The starting design was a 115-residue nanobody that sat with all three of its CDR loops against cellulose synthase subunit D from Asaia.

Target: MISPDFSLFIHSLATELELQAGAEESDALLYSVGRRMADRLPLPACETTAAFELECNANLALIGWGQFSLGFDAQKNALHLSLHDFPRTGALGKPAGTWLAGFYNGLITGWFSQMGETVKLRRVATSESLTITFLVDAGS

Starting design: QLQLVESGGGLVQAGGSMRLSCAASRNSFLYIMGWHRQAPGKQRELVAKILDETTDYADSVKGRFTISRDNTKNTVYLQMNSLKVEDTAVYYCAAWLSNPSTTYWGQGTQVTVSS

Here is the predicted structure of the unmutated complex.
Amino acid sequence: MISPDFSLFIHSLATELELQAGAEESDALLYSVGRRMADRLPLPACETTAAFELECNANLALIGWGQFSLGFDAQKNALHLSLHDFPRTGALGKPAGTWLAGFYNGLITGWFSQMGETVKLRRVATSESLTITFLVDAGS
Amino acid sequence: QLQLVESGGGLVQAGGSMRLSCAASRNSFLYIMGWHRQAPGKQRELVAKILDETTDYADSVKGRFTISRDNTKNTVYLQMNSLKVEDTAVYYCAAWLSNPSTTYWGQGTQVTVSS
Repeated sequence: MISPDFSLFIHSLATELELQAGAEESDALLYSVGRRMADRLPLPACETTAAFELECNANLALIGWGQFSLGFDAQKNALHLSLHDFPRTGALGKPAGTWLAGFYNGLITGWFSQMGETVKLRRVATSESLTITFLVDAGS
Repeated sequence: QLQLVESGGGLVQAGGSMRLSCAASRNSFLYIMGWHRQAPGKQRELVAKILDETTDYADSVKGRFTISRDNTKNTVYLQMNSLKVEDTAVYYCAAWLSNPSTTYWGQGTQVTVSS
């Protein structure tokens, strides 16, 4: 009938995680959470960037965790990806979005790995306040 | 991991045309693919690049060169028209994401344009 509201709990958990462990360890933990969730949300085979983007968004829509877009920045000669419309609860910590960035890093890196690509996502600053942006680097 | 093999180079007269091919050893759709060239005594320079349908070209080749891809063959092409002696170089196929220090390179193919 009425579903539990996890908003206060999630916010409190994120705050306490950062307080107890610091930002670096919190990021690493949430990266591992992201990787584990990617394993539970497998992608079908993808043969184009458009197909990869579509299937990642299908999984995100299934769980209600935002939108993923993948783009090529010709001036920076770089492949980048952006997350937006992510859960308000996950976005509201201090610093806002930090633990979400770690989680999405793990999730998306996990999906790249399912396509046979080892990547490293490097977070970059953006002028849009409700967007998390990564540059996609080759891993190693 | 990702191997790139160029083909199609050789000798051509100025004003002529040539097509280079670069076959990837596996699906590389997430990689930016491109062609660089290096003339004797010069630094390697980017000539053209492609990701999905987005292309970009060095100013010196705009309007003359066209990059394209065939995902069913994991192959990228460089169509070179109106060739000039200055286009003489070793042409290298490359694949990268955002960090160029982890770029995959082919072994190169010589293109020689005679007057």

All structures and outcomes described here were computed predictions, not experimental results. Numbering runs sequentially along each chain rather than following an antibody scheme.

CDR1 lay between the target's C46–T49 stretch and E117, CDR2 covered target F72, and CDR3 ran along target V136–A138. Each candidate was compared with the baseline, the best design up to that point.

The first candidate combined F29L with D56M. Binder F29 had rested on target C46–T49, while D56 had no lasting contact. The variant was predicted to bind more loosely and was discarded. It could not be placed reliably on the target, so loss of the aromatic ring was only a possible cause.

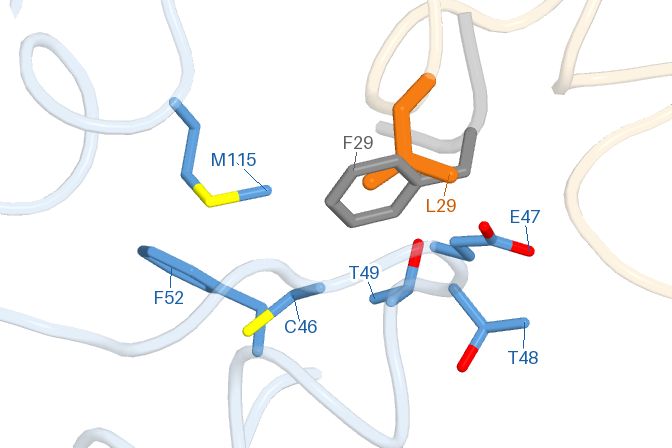
F29L beside target C46–T49, F52 and M115, with the old side chain gray, the new one orange and target residues blue. Dashes in these pictures mark polar contacts in a single prediction; some don't hold up in repeat predictions, and the text doesn't count them.

Y31L and L51F came next. Binder Y31 had hydrogen-bonded to target E117, and L51 had touched target F72. Against the baseline, predicted binding was stronger, and both mutations were kept. L31 made no steady contact, but F51 reached target T49, F72 and L79, suggesting that its ring filled this largely nonpolar patch better. The pose also shifted: target E117 traded its salt bridge with binder R26 for hydrogen bonds to S28 and the F29 backbone.

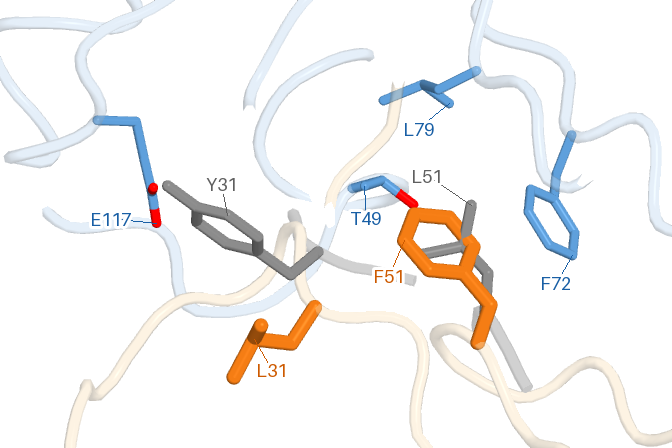
L51F and Y31L with target T49, F72, L79 and E117.

F29Y and L97I altered a ring lying against target C46–T49, F52, F112, M115 and E117, and a leucine touching target A138. In the modelled complex, the candidate bound about as favorably as the baseline, which was retained. Y29 hydrogen-bonded to the target's C46 backbone but left F52, F112 and M115 as the pose moved, while I97 spread over target V136–A138. Gains and losses may have cancelled.

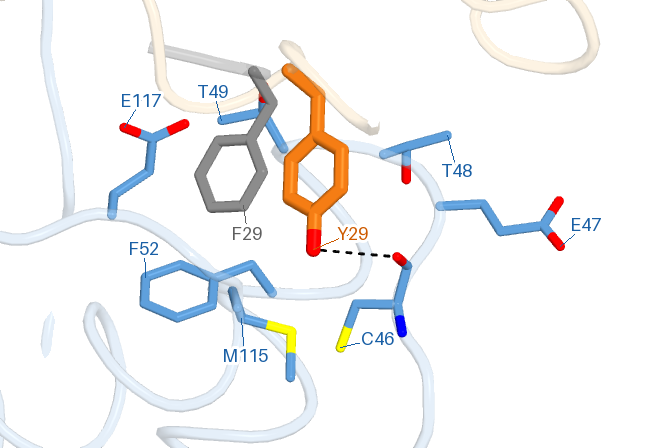
F29Y with target C46–T49, F52, M115 and E117.

F51Y was paired with L97F, changing the ring on target T49, F72 and L79 and the leucine on target A138. The pair appeared inconsequential for predicted binding and was not adopted. Y51 hydrogen-bonded to target T49 while binder D52 lost a bond to that residue, plausibly an even trade. F97 still touched only target A138.

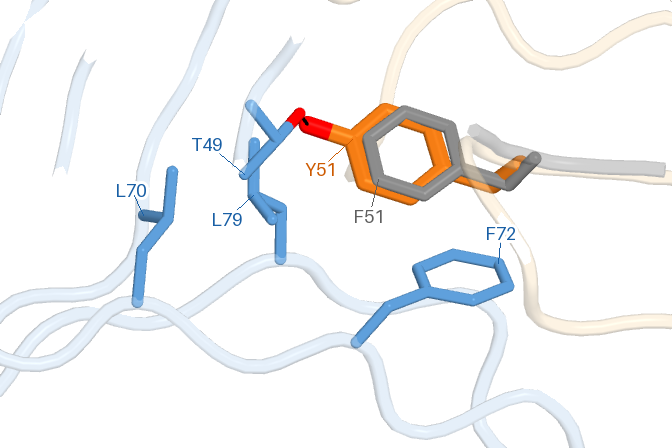
F51Y with target T49, L70, F72 and L79.

The binder was then changed by R26K and D52I. R26 no longer had a steady partner, whereas D52 hydrogen-bonded to target T49 and the backbone of T49 and A50. A large predicted impairment followed, and the pair was dropped. No dependable pose emerged, but isoleucine's inability to accept those hydrogen bonds offered a likely explanation.

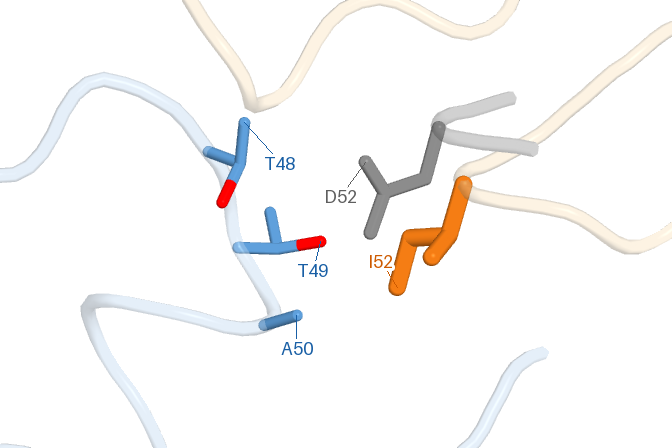
D52I with target T48, T49 and A50.

T54I accompanied L97F in the next candidate. Binder T54 lacked a stable contact in the baseline, and L97 touched target A138. The predictions indicated that the pair favored complex formation, and it was carried forward. I54 met target F72, and F97 covered target A138 and G139. Added nonpolar contact probably helped, although neither mutation was tested alone.

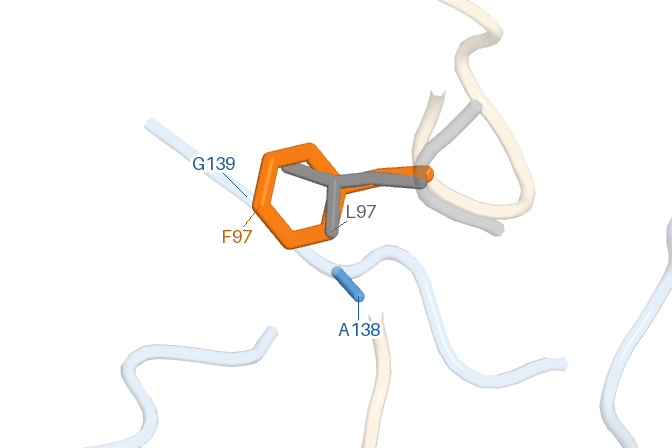
L97F with target A138 and G139.

W96H and F97I replaced rings resting on target N77 and on target A138 and G139, respectively. With these mutations the binder was expected to hold the target more loosely, so the baseline stood. H96 hydrogen-bonded to target N77, but I97 no longer reached G139, and binder S98 lost its backbone bond to target A138. CDR3 may have been less well seated.

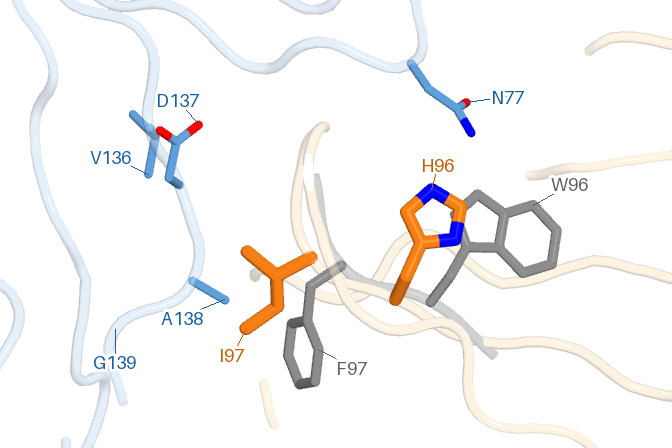
F97I and W96H with target N77 and V136–G139.

L30N and P100N put amides in place of a leucine on target F112, E117 and A138 and a proline on target D137. Computed binding was weaker than the baseline's, and neither was kept. N30 hydrogen-bonded to target E117 and N100 to the target's A138 backbone, but position 30 lost target F112. The new polar bonds, which must compete with water, perhaps failed to repay the lost hydrophobic contact.

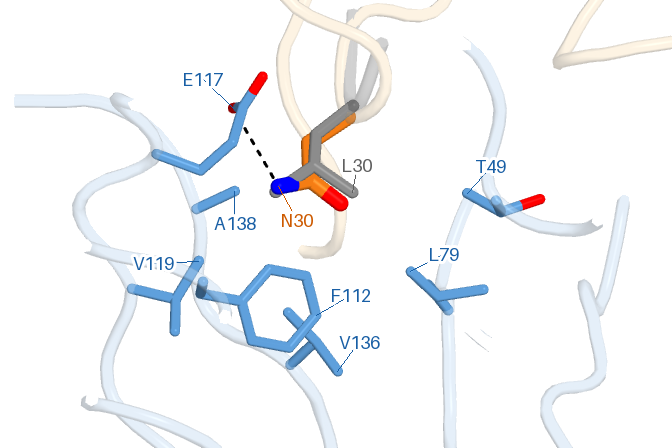
L30N among target residues including F112, E117 and A138.

F29N was tried with S98D. Binder F29 occupied the patch around target F52, F112 and M115, while S98 touched target A78 and bonded to the backbone of V136 and A138. The modelled variant bound far less favorably and was rejected. Its placement was uncertain, leaving no contacts to interpret, though both a polar residue in that patch and a new charge near target D137 could have been costly.

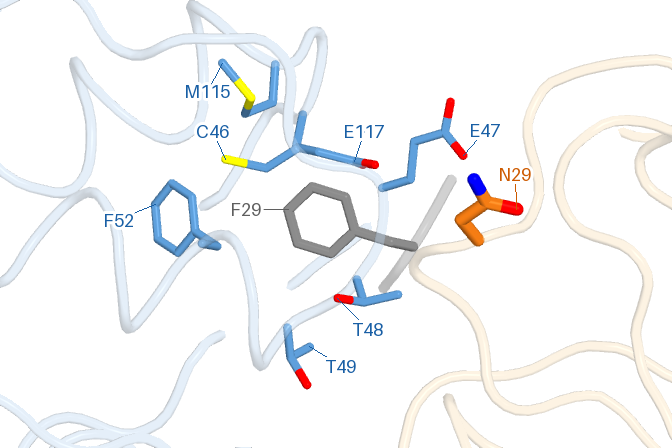
F29N, laid onto the earlier design's pose, with target C46–T49, F52, M115 and E117.

F29R and D52N changed the same ring and the aspartate bonded to target T49. They appeared detrimental to predicted binding and were set aside. In a shifted pose, R29 bonded to the target's C46 backbone but missed F52 and F112, and N52 touched target T49 without hydrogen-bonding. Either loss could have accounted for the result.

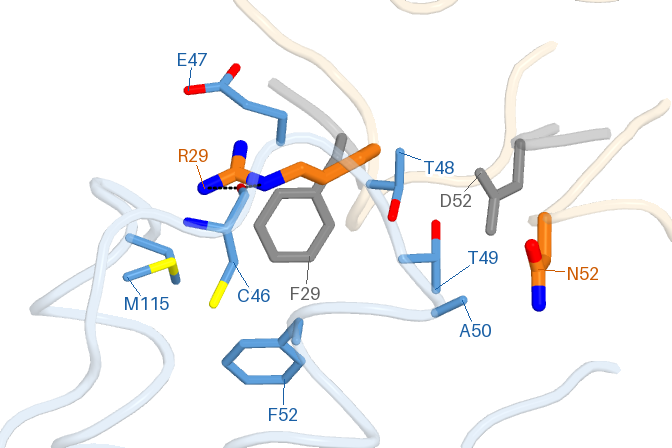
F29R and D52N with target C46–A50, F52 and M115.

I32H and F51I modified two binder residues on target F72; I32 also touched target N77, and F51 target T49 and L79. The computed consequence was a severe impairment of binding, and the baseline remained. Each new side chain retained only F72, suggesting that this surface needed broader nonpolar coverage.

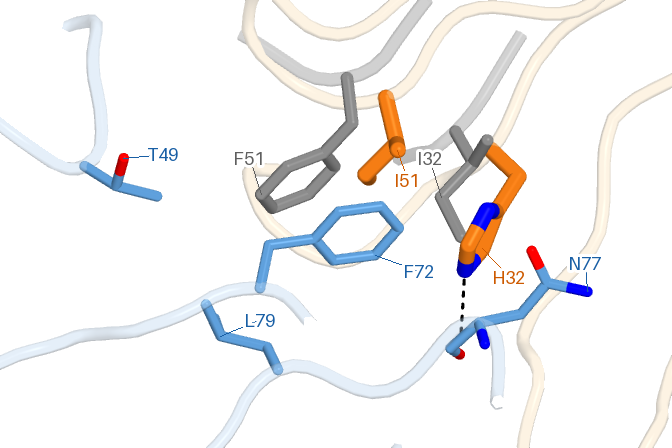
F51I and I32H with target T49, F72, N77 and L79.

F29Y and L30W enlarged neighboring binder residues that both contacted target F112 and E117. The pair was predicted to disfavor complex formation strongly and was discarded. W30 lay on target F112, M115 and E117, all of which Y29 had left, and binder S98 lost its bond to target A138. The bulky indole may have crowded the site, since tyrosine had been tolerated with a different partner.

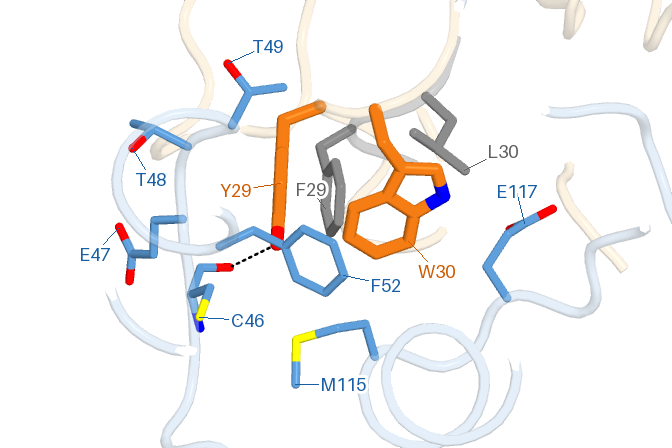
F29Y and L30W with target C46–T49, F52, M115 and E117.

W96S and F97I removed the rings lying on target N77, A138 and G139. Once they were introduced, the modelled binder bound more loosely, so they were not retained. S96 only grazed target N77, and I97 kept only target A138. As in the earlier F97I candidate, binder S98 lost its backbone bond to A138, hinting at a shared cause.

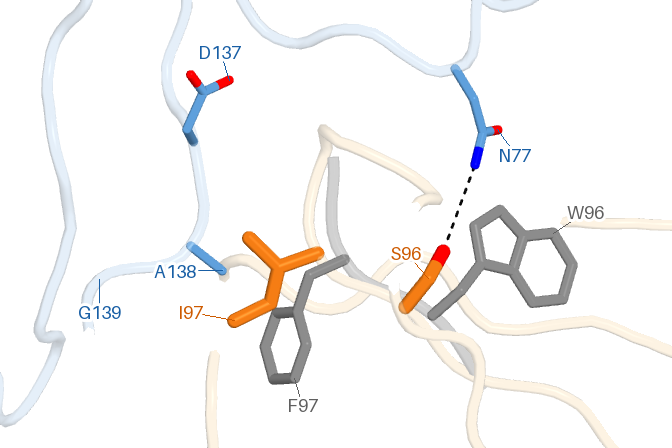
F97I and W96S with target N77 and D137–G139.

W96L and P100G exchanged the tryptophan on target N77 and the proline on target D137. Relative to the baseline, predicted binding was stronger, and both were adopted. L96 preserved the N77 contact and G100 had no steady partner, while binder S98 gained a bond to the target's L79 backbone and binder N99 a backbone bond to N77. A smaller side chain and a flexible glycine may together have let CDR3 settle closer.

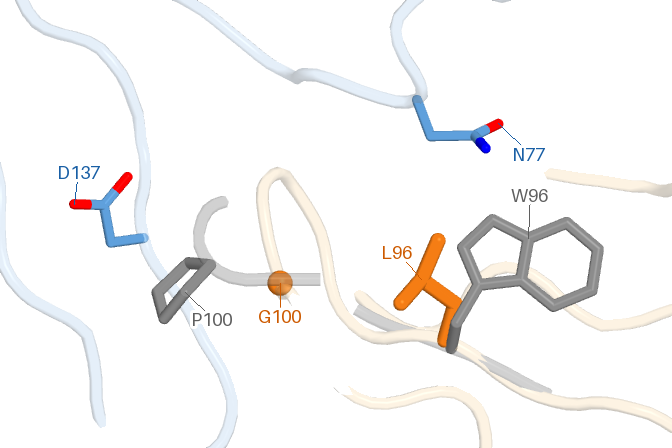
W96L and P100G with target N77 and D137.

K49G and F97H affected a lysine bonded to target N77 and the A74 backbone, and the ring on target A138 and G139. In the predicted complex, this candidate bound less favorably than the baseline and was dropped. G49 made no lasting contact, whereas H97 kept both neighbors. The lysine's lost bonds were the more visible explanation, although histidine's polarity could have contributed.

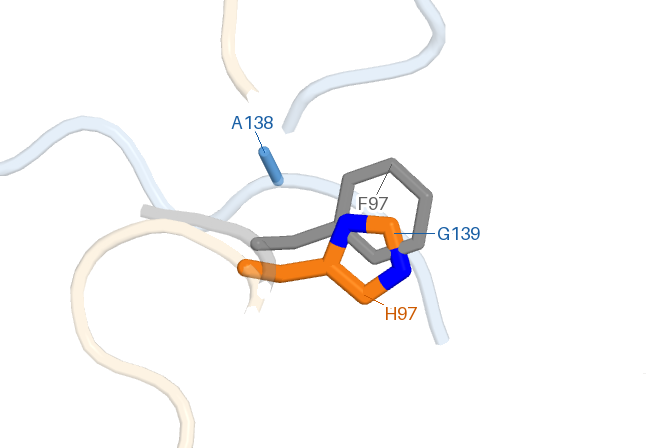
F97H with target A138 and G139.

F29A and F97R replaced the phenylalanines on the target's F52, F112 and M115 patch and on its A138 and G139. The pair appeared highly detrimental to computed binding and was rejected. No trustworthy pose was obtained, but alanine presumably left most of the former F29 site empty.

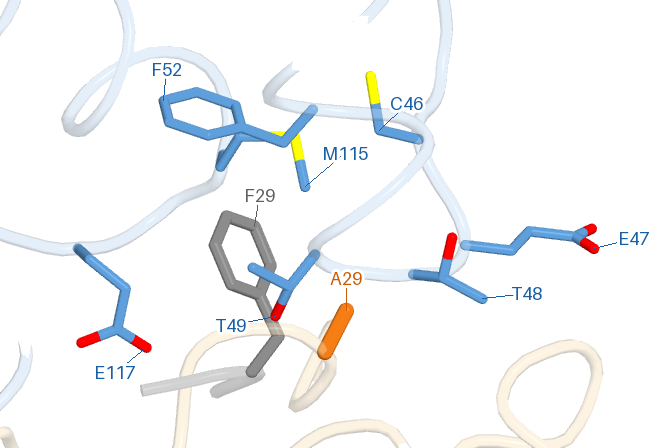
F29A with target C46–T49, F52, M115 and E117.

The best design overall carried Y31L, L51F, T54I, W96L, L97F and P100G. It was predicted to bind far better than the starting design, with moderate confidence in its modelled interface.

Final design: QLQLVESGGGLVQAGGSMRLSCAASRNSFLLIMGWHRQAPGKQRELVAKIFDEITDYADSVKGRFTISRDNTKNTVYLQMNSLKVEDTAVYYCAALFSNGSTTYWGQGTQVTVSS

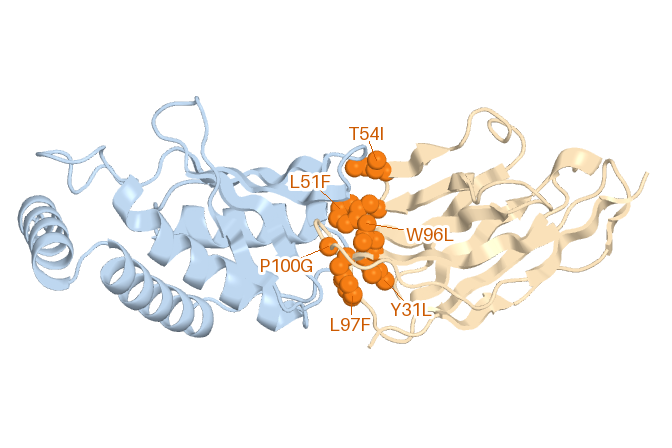
The final complex, with the target pale blue, the binder pale orange and side chains that differ from the start as orange spheres.

Because mutations came in pairs, preferences at single positions remained inferences. The predictions favored hydrophobic coverage of two target patches: binder F29 and L30 on the one formed by F52, F112 and M115, and an aromatic ring at binder position 51, supported by I32 and I54, on the one around F72 and L79. Beside these, they favored hydrogen bonds from binder D52 to target T49 and from binder K49 to target A74 and N77. In CDR3, the preferred combination was leucine at 96, phenylalanine at 97 and glycine at 100, with S98 and N99 bonding to the target's backbone. The changes to avoid, judging by the candidates predicted to bind worse, were nonaromatic residues at 29, a polar or very bulky residue at 30, loss of the ring at 51 or 97, and replacement of the hydrogen-bonding side chains at 49, 52 and 98.